# Fitting a minibinder to a monooxygenase surface

How can a small helical protein cover a surface that mixes aromatic rings with amides and charges? Oily groups favor burial, while polar groups need partners to replace the water they lose. The target is an antibiotic biosynthesis monooxygenase from Gammaproteobacteria, and the binder has 63 residues. All structures and binding outcomes here are computed, not measured.

Target sequence: MSANIILEIKASTGKIEEVKDFFREILPATRLYEGYISLDVLQNLDDPTELVISECWESREAYQQYFNWRAETGVFEKLASMIEGVPKVRFLENTGI

Starting binder: QKLSKEEKKEILKKMKAAIFIAKMAYIMLLASDDDDDEVDKKAYKMLEKAKRKIAIYKKLLLN

Each mutant is made from, and compared with, the best design so far.

## The first helix and its neighbors

Problem: Binder Phe20 touches target Leu7, Phe67, Phe76, Val86 and Pro87, while binder Ile21 touches target Phe67, Ala71 and Phe76. Is Phe20Gln with Ile21Ala beneficial, detrimental or neutral?

Solution: Strongly detrimental, by prediction, and the pair is dropped. No reliable bound structure emerges. Lost hydrophobic surface is a plausible cause, though neither replacement is isolated.

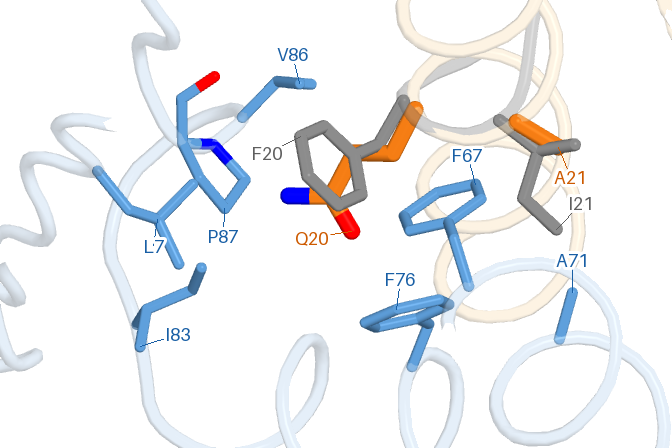
Phe20Gln and Ile21Ala overlaid on the earlier pose, with old side chains gray, new ones orange and target residues, including Phe67 and Phe76, blue. Only one of the repeated predictions is pictured each time, with dashes for its possible hydrogen bonds; the discussion ignores those that don't recur across predictions.

Problem: Binder Ala31 hydrogen-bonds through its backbone to target Arg60, and binder Met46 rests on target Phe67. Which way does predicted binding move with Ala31Leu and Met46Ile?

Solution: It stays about flat, and neither is kept. Leu31 retains the bond and packs against target Arg60 and Phe91, while Ile46 meets target Asn68. Losses elsewhere may offset these gains.

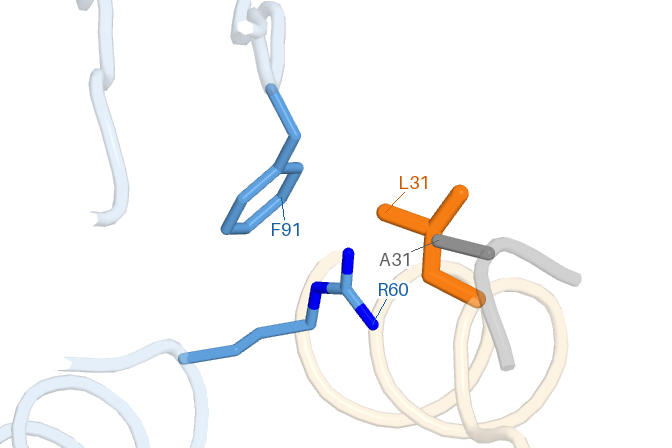
Ala31Leu beside target Arg60 and Phe91.

Problem: Binder Ser32, in the loop, grazes target Arg60. What is the predicted outcome of Ser32Thr?

Solution: No meaningful shift, so serine stays. Thr32 makes no lasting target contact, suggesting that this position contributes little.

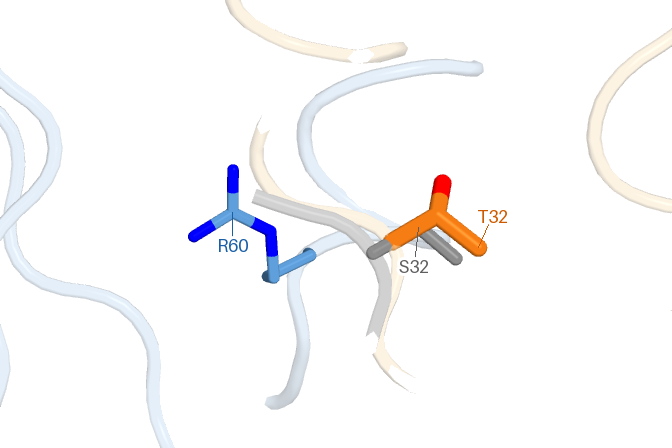
Ser32Thr near target Arg60.

Problem: Binder Phe20 occupies the target patch around Phe76, and binder Met24 touches target Tyr63, Phe67, Val89 and Phe91. Is binding expected to improve with Phe20Tyr and Met24Trp?

Solution: No, it is predicted to be far worse, and both are dropped. The binder cannot be placed with confidence. An added hydroxyl, a bulky indole or both may overcrowd the interface.

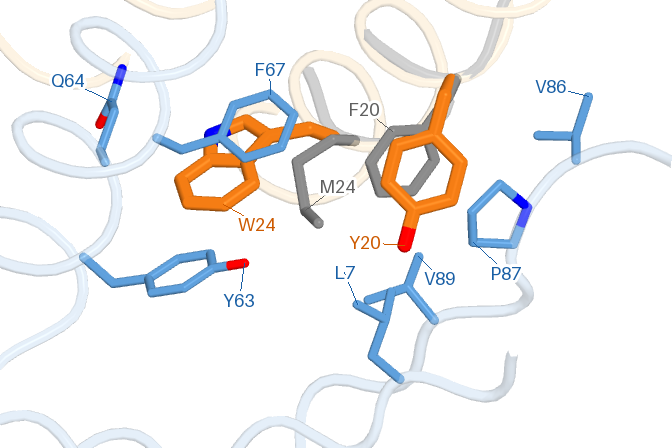
Phe20Tyr and Met24Trp overlaid on the earlier pose, near target Tyr63, Phe67 and Pro87.

## Polar edges and the aromatic center

Problem: Binder Ala43, on the second helix, brushes target Gln64. Is Ala43Thr beneficial, detrimental or neutral?

Solution: Strongly beneficial in the prediction, and it is carried forward. Thr43 hydrogen-bonds to target Gln64 and Asn68. Its hydroxyl can both donate and accept, which probably lets it fasten this helix to the two amides.

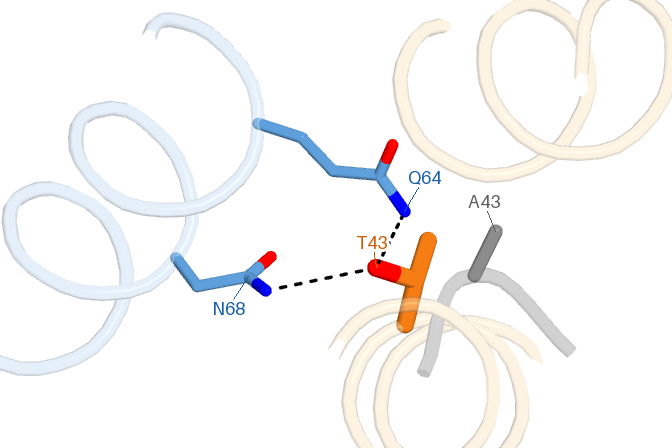
Ala43Thr with target Gln64 and Asn68.

Problem: Binder Ala17, on the first helix, lies against target Phe76 and Glu77. Which way does predicted binding move with Ala17Ile?

Solution: Downward, so alanine stays. Ile17 also reaches target Ala80, but binder Lys13, Ile21 and Lys23 lose contacts. The branched side chain may nudge the helix out of place.

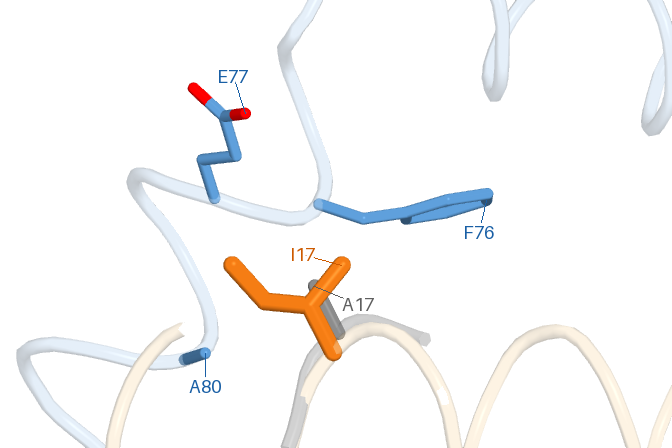
Ala17Ile with target Phe76, Glu77 and Ala80.

Problem: Binder Phe20 still touches target Leu7, Phe67, Phe76, Val86 and Pro87. What is the outcome of Phe20Leu?

Solution: A reduction in predicted binding, and it is dropped. Leu20 retains only target Phe76 and Pro87, and binder Met24 loses target Phe91. Leucine is oily but apparently lacks the ring's reach.

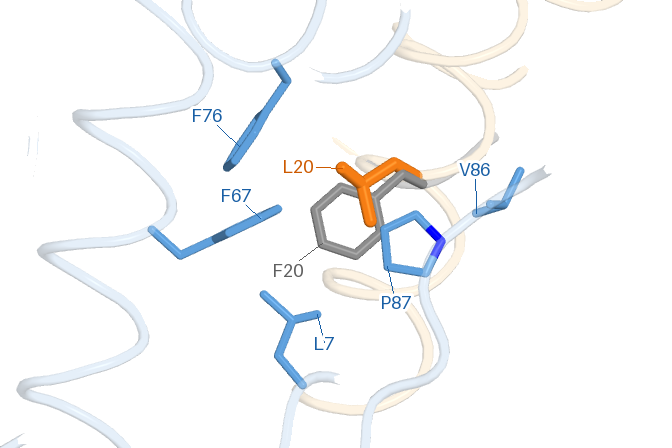
Phe20Leu among target Leu7, Phe67, Phe76, Val86 and Pro87.

Problem: Starting from those same contacts, is the binder predicted to bind better with Phe20Ala?

Solution: No, worse, so phenylalanine remains. Ala20 touches only target Val86, while binder Met24 trades target Phe91 for Phe76. A methyl group probably leaves the patch underfilled.

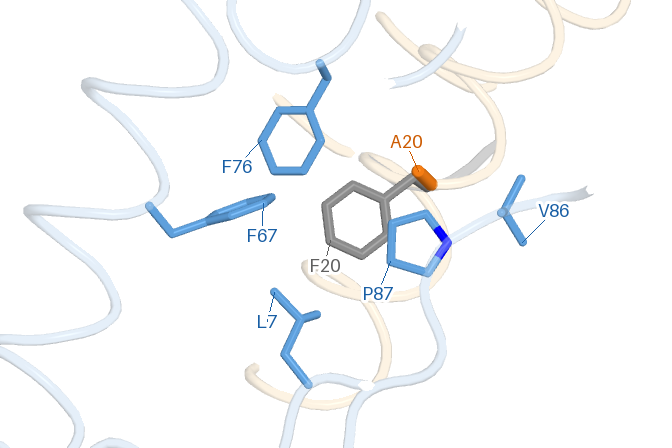
Phe20Ala among target Leu7, Phe67, Phe76, Val86 and Pro87.

Problem: Binder Met28, late in the first helix, meets target Tyr63, Gln64, Phe67 and Phe91. Is Met28Tyr beneficial, detrimental or neutral?

Solution: Strongly detrimental, as modelled, and it is dropped. Tyr28 reaches target Arg60 and hydrogen-bonds to the target's Gln64 backbone, but loses Phe67. A rigid ring may fit poorly where a flexible chain can settle.

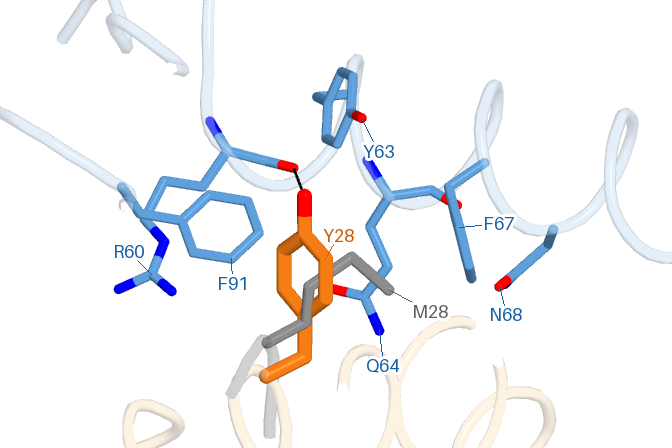
Met28Tyr with target Arg60, Tyr63, Gln64, Phe67 and Phe91.

Problem: Binder Met46, on the second helix, now touches target Phe67 and Asn68. Which way does predicted binding move with Met46Phe?

Solution: Hardly anywhere, so methionine stays. Phe46 lies against target Asn68, Ala71 and Glu72, while the binder's first helix loses some packing. The exchange seems roughly even.

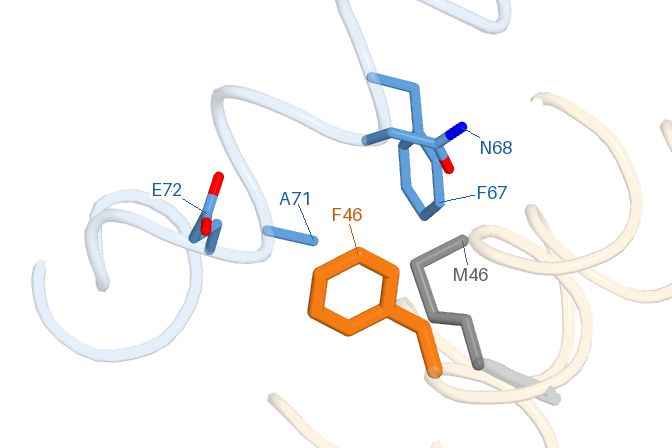
Met46Phe with target Phe67, Asn68, Ala71 and Glu72.

## Along the helical faces

Problem: Binder Lys13 touches target Glu77, Ala80 and Ser81, and binder Met28 meets target Tyr63, Gln64, Phe67 and Phe91. What is the outcome of Lys13Ile with Met28Leu?

Solution: An improvement in predicted binding, and both are carried forward. Ile13 covers target Ala80 and Ser81. Leu28 keeps target Gln64, Phe67 and Phe91, and its backbone hydrogen-bonds to target Arg60. Compact aliphatic chains may suit both spots, but the credit cannot be divided.

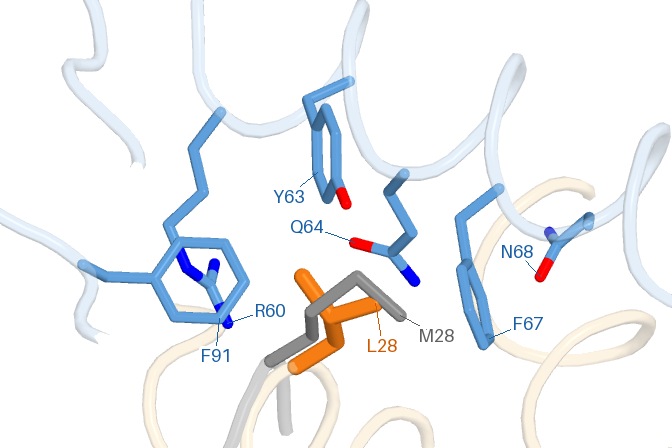
Met28Leu with target Arg60, Gln64, Phe67 and Phe91.

Problem: Binder Phe20 contacts target Leu7, Phe76, Val86 and Pro87. Binder Val39, on the second helix, contacts target Glu61, Gln64 and Gln65, with a backbone hydrogen bond to Asn68. Does predicted binding improve with Phe20Val and Val39His?

Solution: No, it is far worse, and both are dropped. Val20 loses target Leu7, and His39 loses target Glu61 and Asn68 while its backbone bonds to Gln64. This agrees with earlier losses from shrinking position 20, though histidine may contribute.

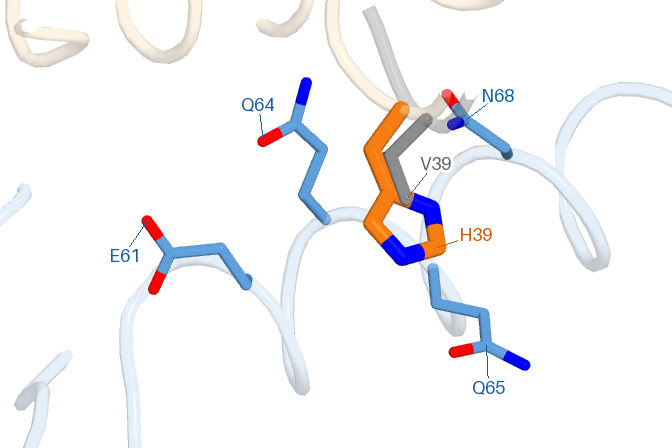
Val39His with target Glu61, Gln64, Gln65 and Asn68.

Problem: Binder Ala17 touches target Phe76 and Glu77. Binder Ile27 touches target Phe91 and bonds through its backbone to Arg60. Is Ala17Phe with Ile27Val beneficial, detrimental or neutral?

Solution: The prediction is strongly detrimental, and neither is kept. Phe17 adds target Gly74, but binder Ile21 loses target Phe76. Val27 keeps its packing without the backbone bond. Bulk at position 17 is again a suspect, though not isolated here.

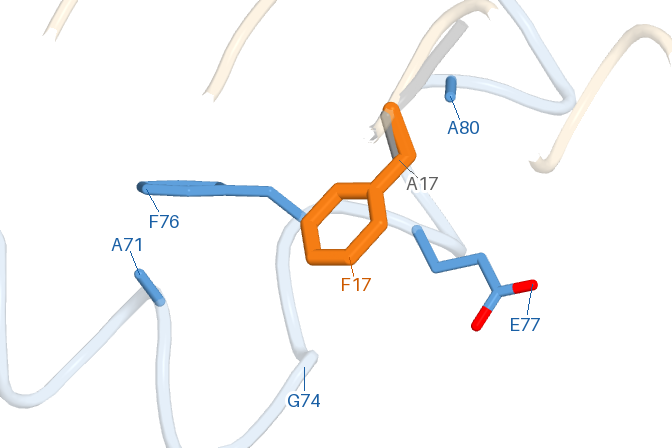
Ala17Phe with target Gly74, Phe76 and Glu77.

## The loop and its flanking helices

Problem: Binder Lys14 skims target Glu77, and binder Asp36, in the loop, has no stable partner. Which way does predicted binding move with Lys14Gln and Asp36Asn?

Solution: It stays about level, and neither is kept. Gln14 still only skims the target and Asn36 remains free, so these charges probably matter little.

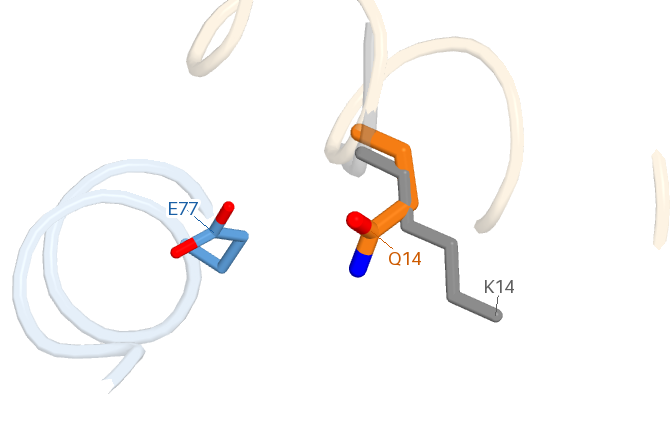
Lys14Gln near target Glu77.

Problem: Binder Ile21 rests on target Ala71 and Phe76, while binder Leu29 lacks a steady contact. What is the outcome of Ile21Leu with Leu29Phe?

Solution: A reduction in predicted binding, and both are dropped. Leu21 adds target Phe67, and Phe29 stays unengaged. The contacts do not explain the decline.

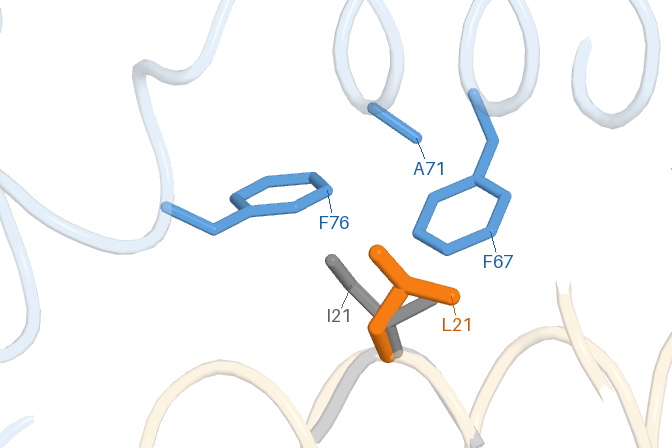
Ile21Leu with target Phe67, Ala71 and Phe76.

Problem: Binder Asp36 has no regular partner, while binder Asp40 hydrogen-bonds to target Gln64. Is predicted binding better with Asp36Gln and Asp40His?

Solution: No, about the same, so both aspartates stay. Gln36 remains free, and His40 only brushes target Gln64. A new salt bridge from binder Lys42 to target Glu72 may offset the lost bond.

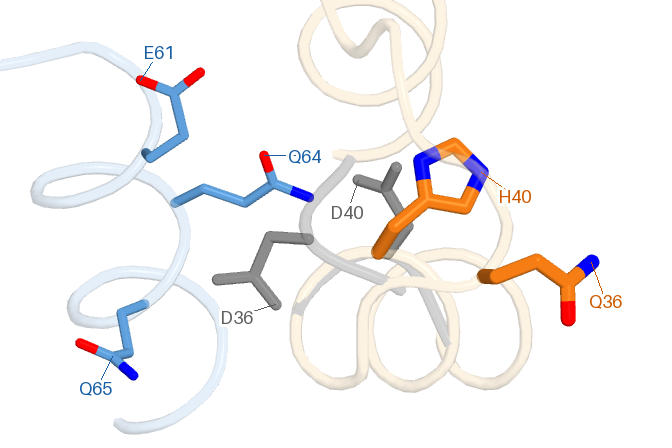
Asp40His and Asp36Gln with target Glu61, Gln64 and Gln65.

Problem: Binder Lys16 hydrogen-bonds to the target backbone at Ala80 and Ile83 and packs against Ala80, Gly85 and Val86. Binder Met24 touches target Tyr63, Phe67, Val89 and Phe91. Is Lys16Asn with Met24Thr beneficial, detrimental or neutral?

Solution: Beneficial, by prediction, and both are carried forward. Asn16 retains target Gly85 and Val86, Thr24 retains target Phe67 and Phe91, and binder Phe20 trades target Val86 for Val89. Shorter chains may seat the helix more comfortably, but the contacts alone explain neither the gain nor its source.

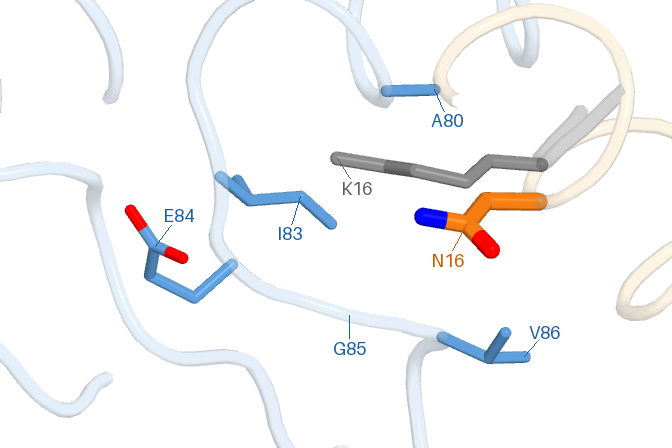
Lys16Asn with target Ala80, Ile83, Gly85 and Val86.

Problem: Binder Ile27 leans on target Phe91, and binder Ser32 grazes target Arg60. Which way does predicted binding move with Ile27Arg and Ser32Ala?

Solution: It stays about flat, and neither is kept. Arg27 retains target Phe91 and bonds to the target's Val89 backbone, while Ala32 has no lasting contact. Stripping water from arginine may cancel the bond's benefit.

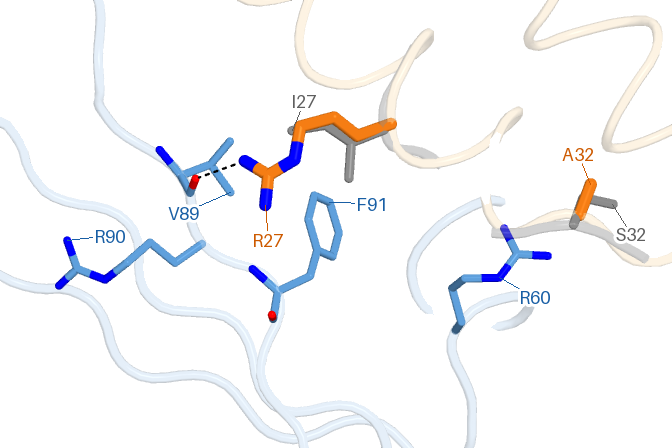
Ile27Arg and Ser32Ala with target Arg60, Val89, Arg90 and Phe91.

## The whole interface

The best design overall carries Lys13Ile, Lys16Asn, Met24Thr, Met28Leu and Ala43Thr. It is predicted to bind far better than the start, with a confidently modelled interface.

Final binder: QKLSKEEKKEILIKMNAAIFIAKTAYILLLASDDDDDEVDKKTYKMLEKAKRKIAIYKKLLLN

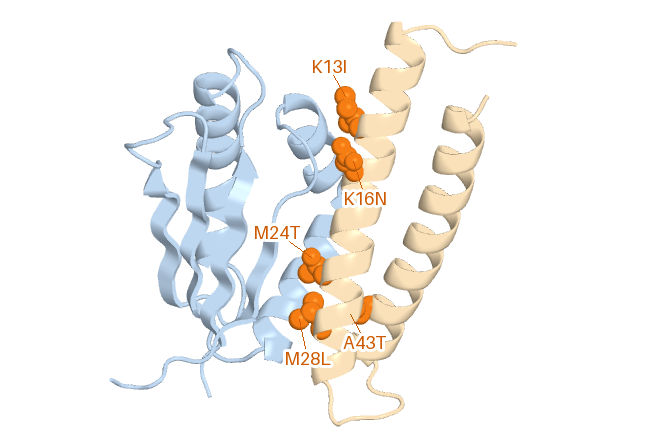
The final complex, with the target pale blue, the binder pale orange and side chains that differ from the start as orange spheres.

The predictions favor phenylalanine at binder position 20, against target Leu7, Phe76 and Pro87, and threonine at 43, whose hydroxyl suits target Gln64 and Asn68. They also favor a small alanine at 17. As pairs, they favor aliphatic Ile13 and Leu28, and short, polar Asn16 and Thr24, with binder positions 24 and 28 covering target Phe67 and Phe91.

They disfavor shrinking binder position 20, enlarging 17 or placing tyrosine at 28. The loop replacements tried offer little, and added contacts alone do not ensure better predicted binding.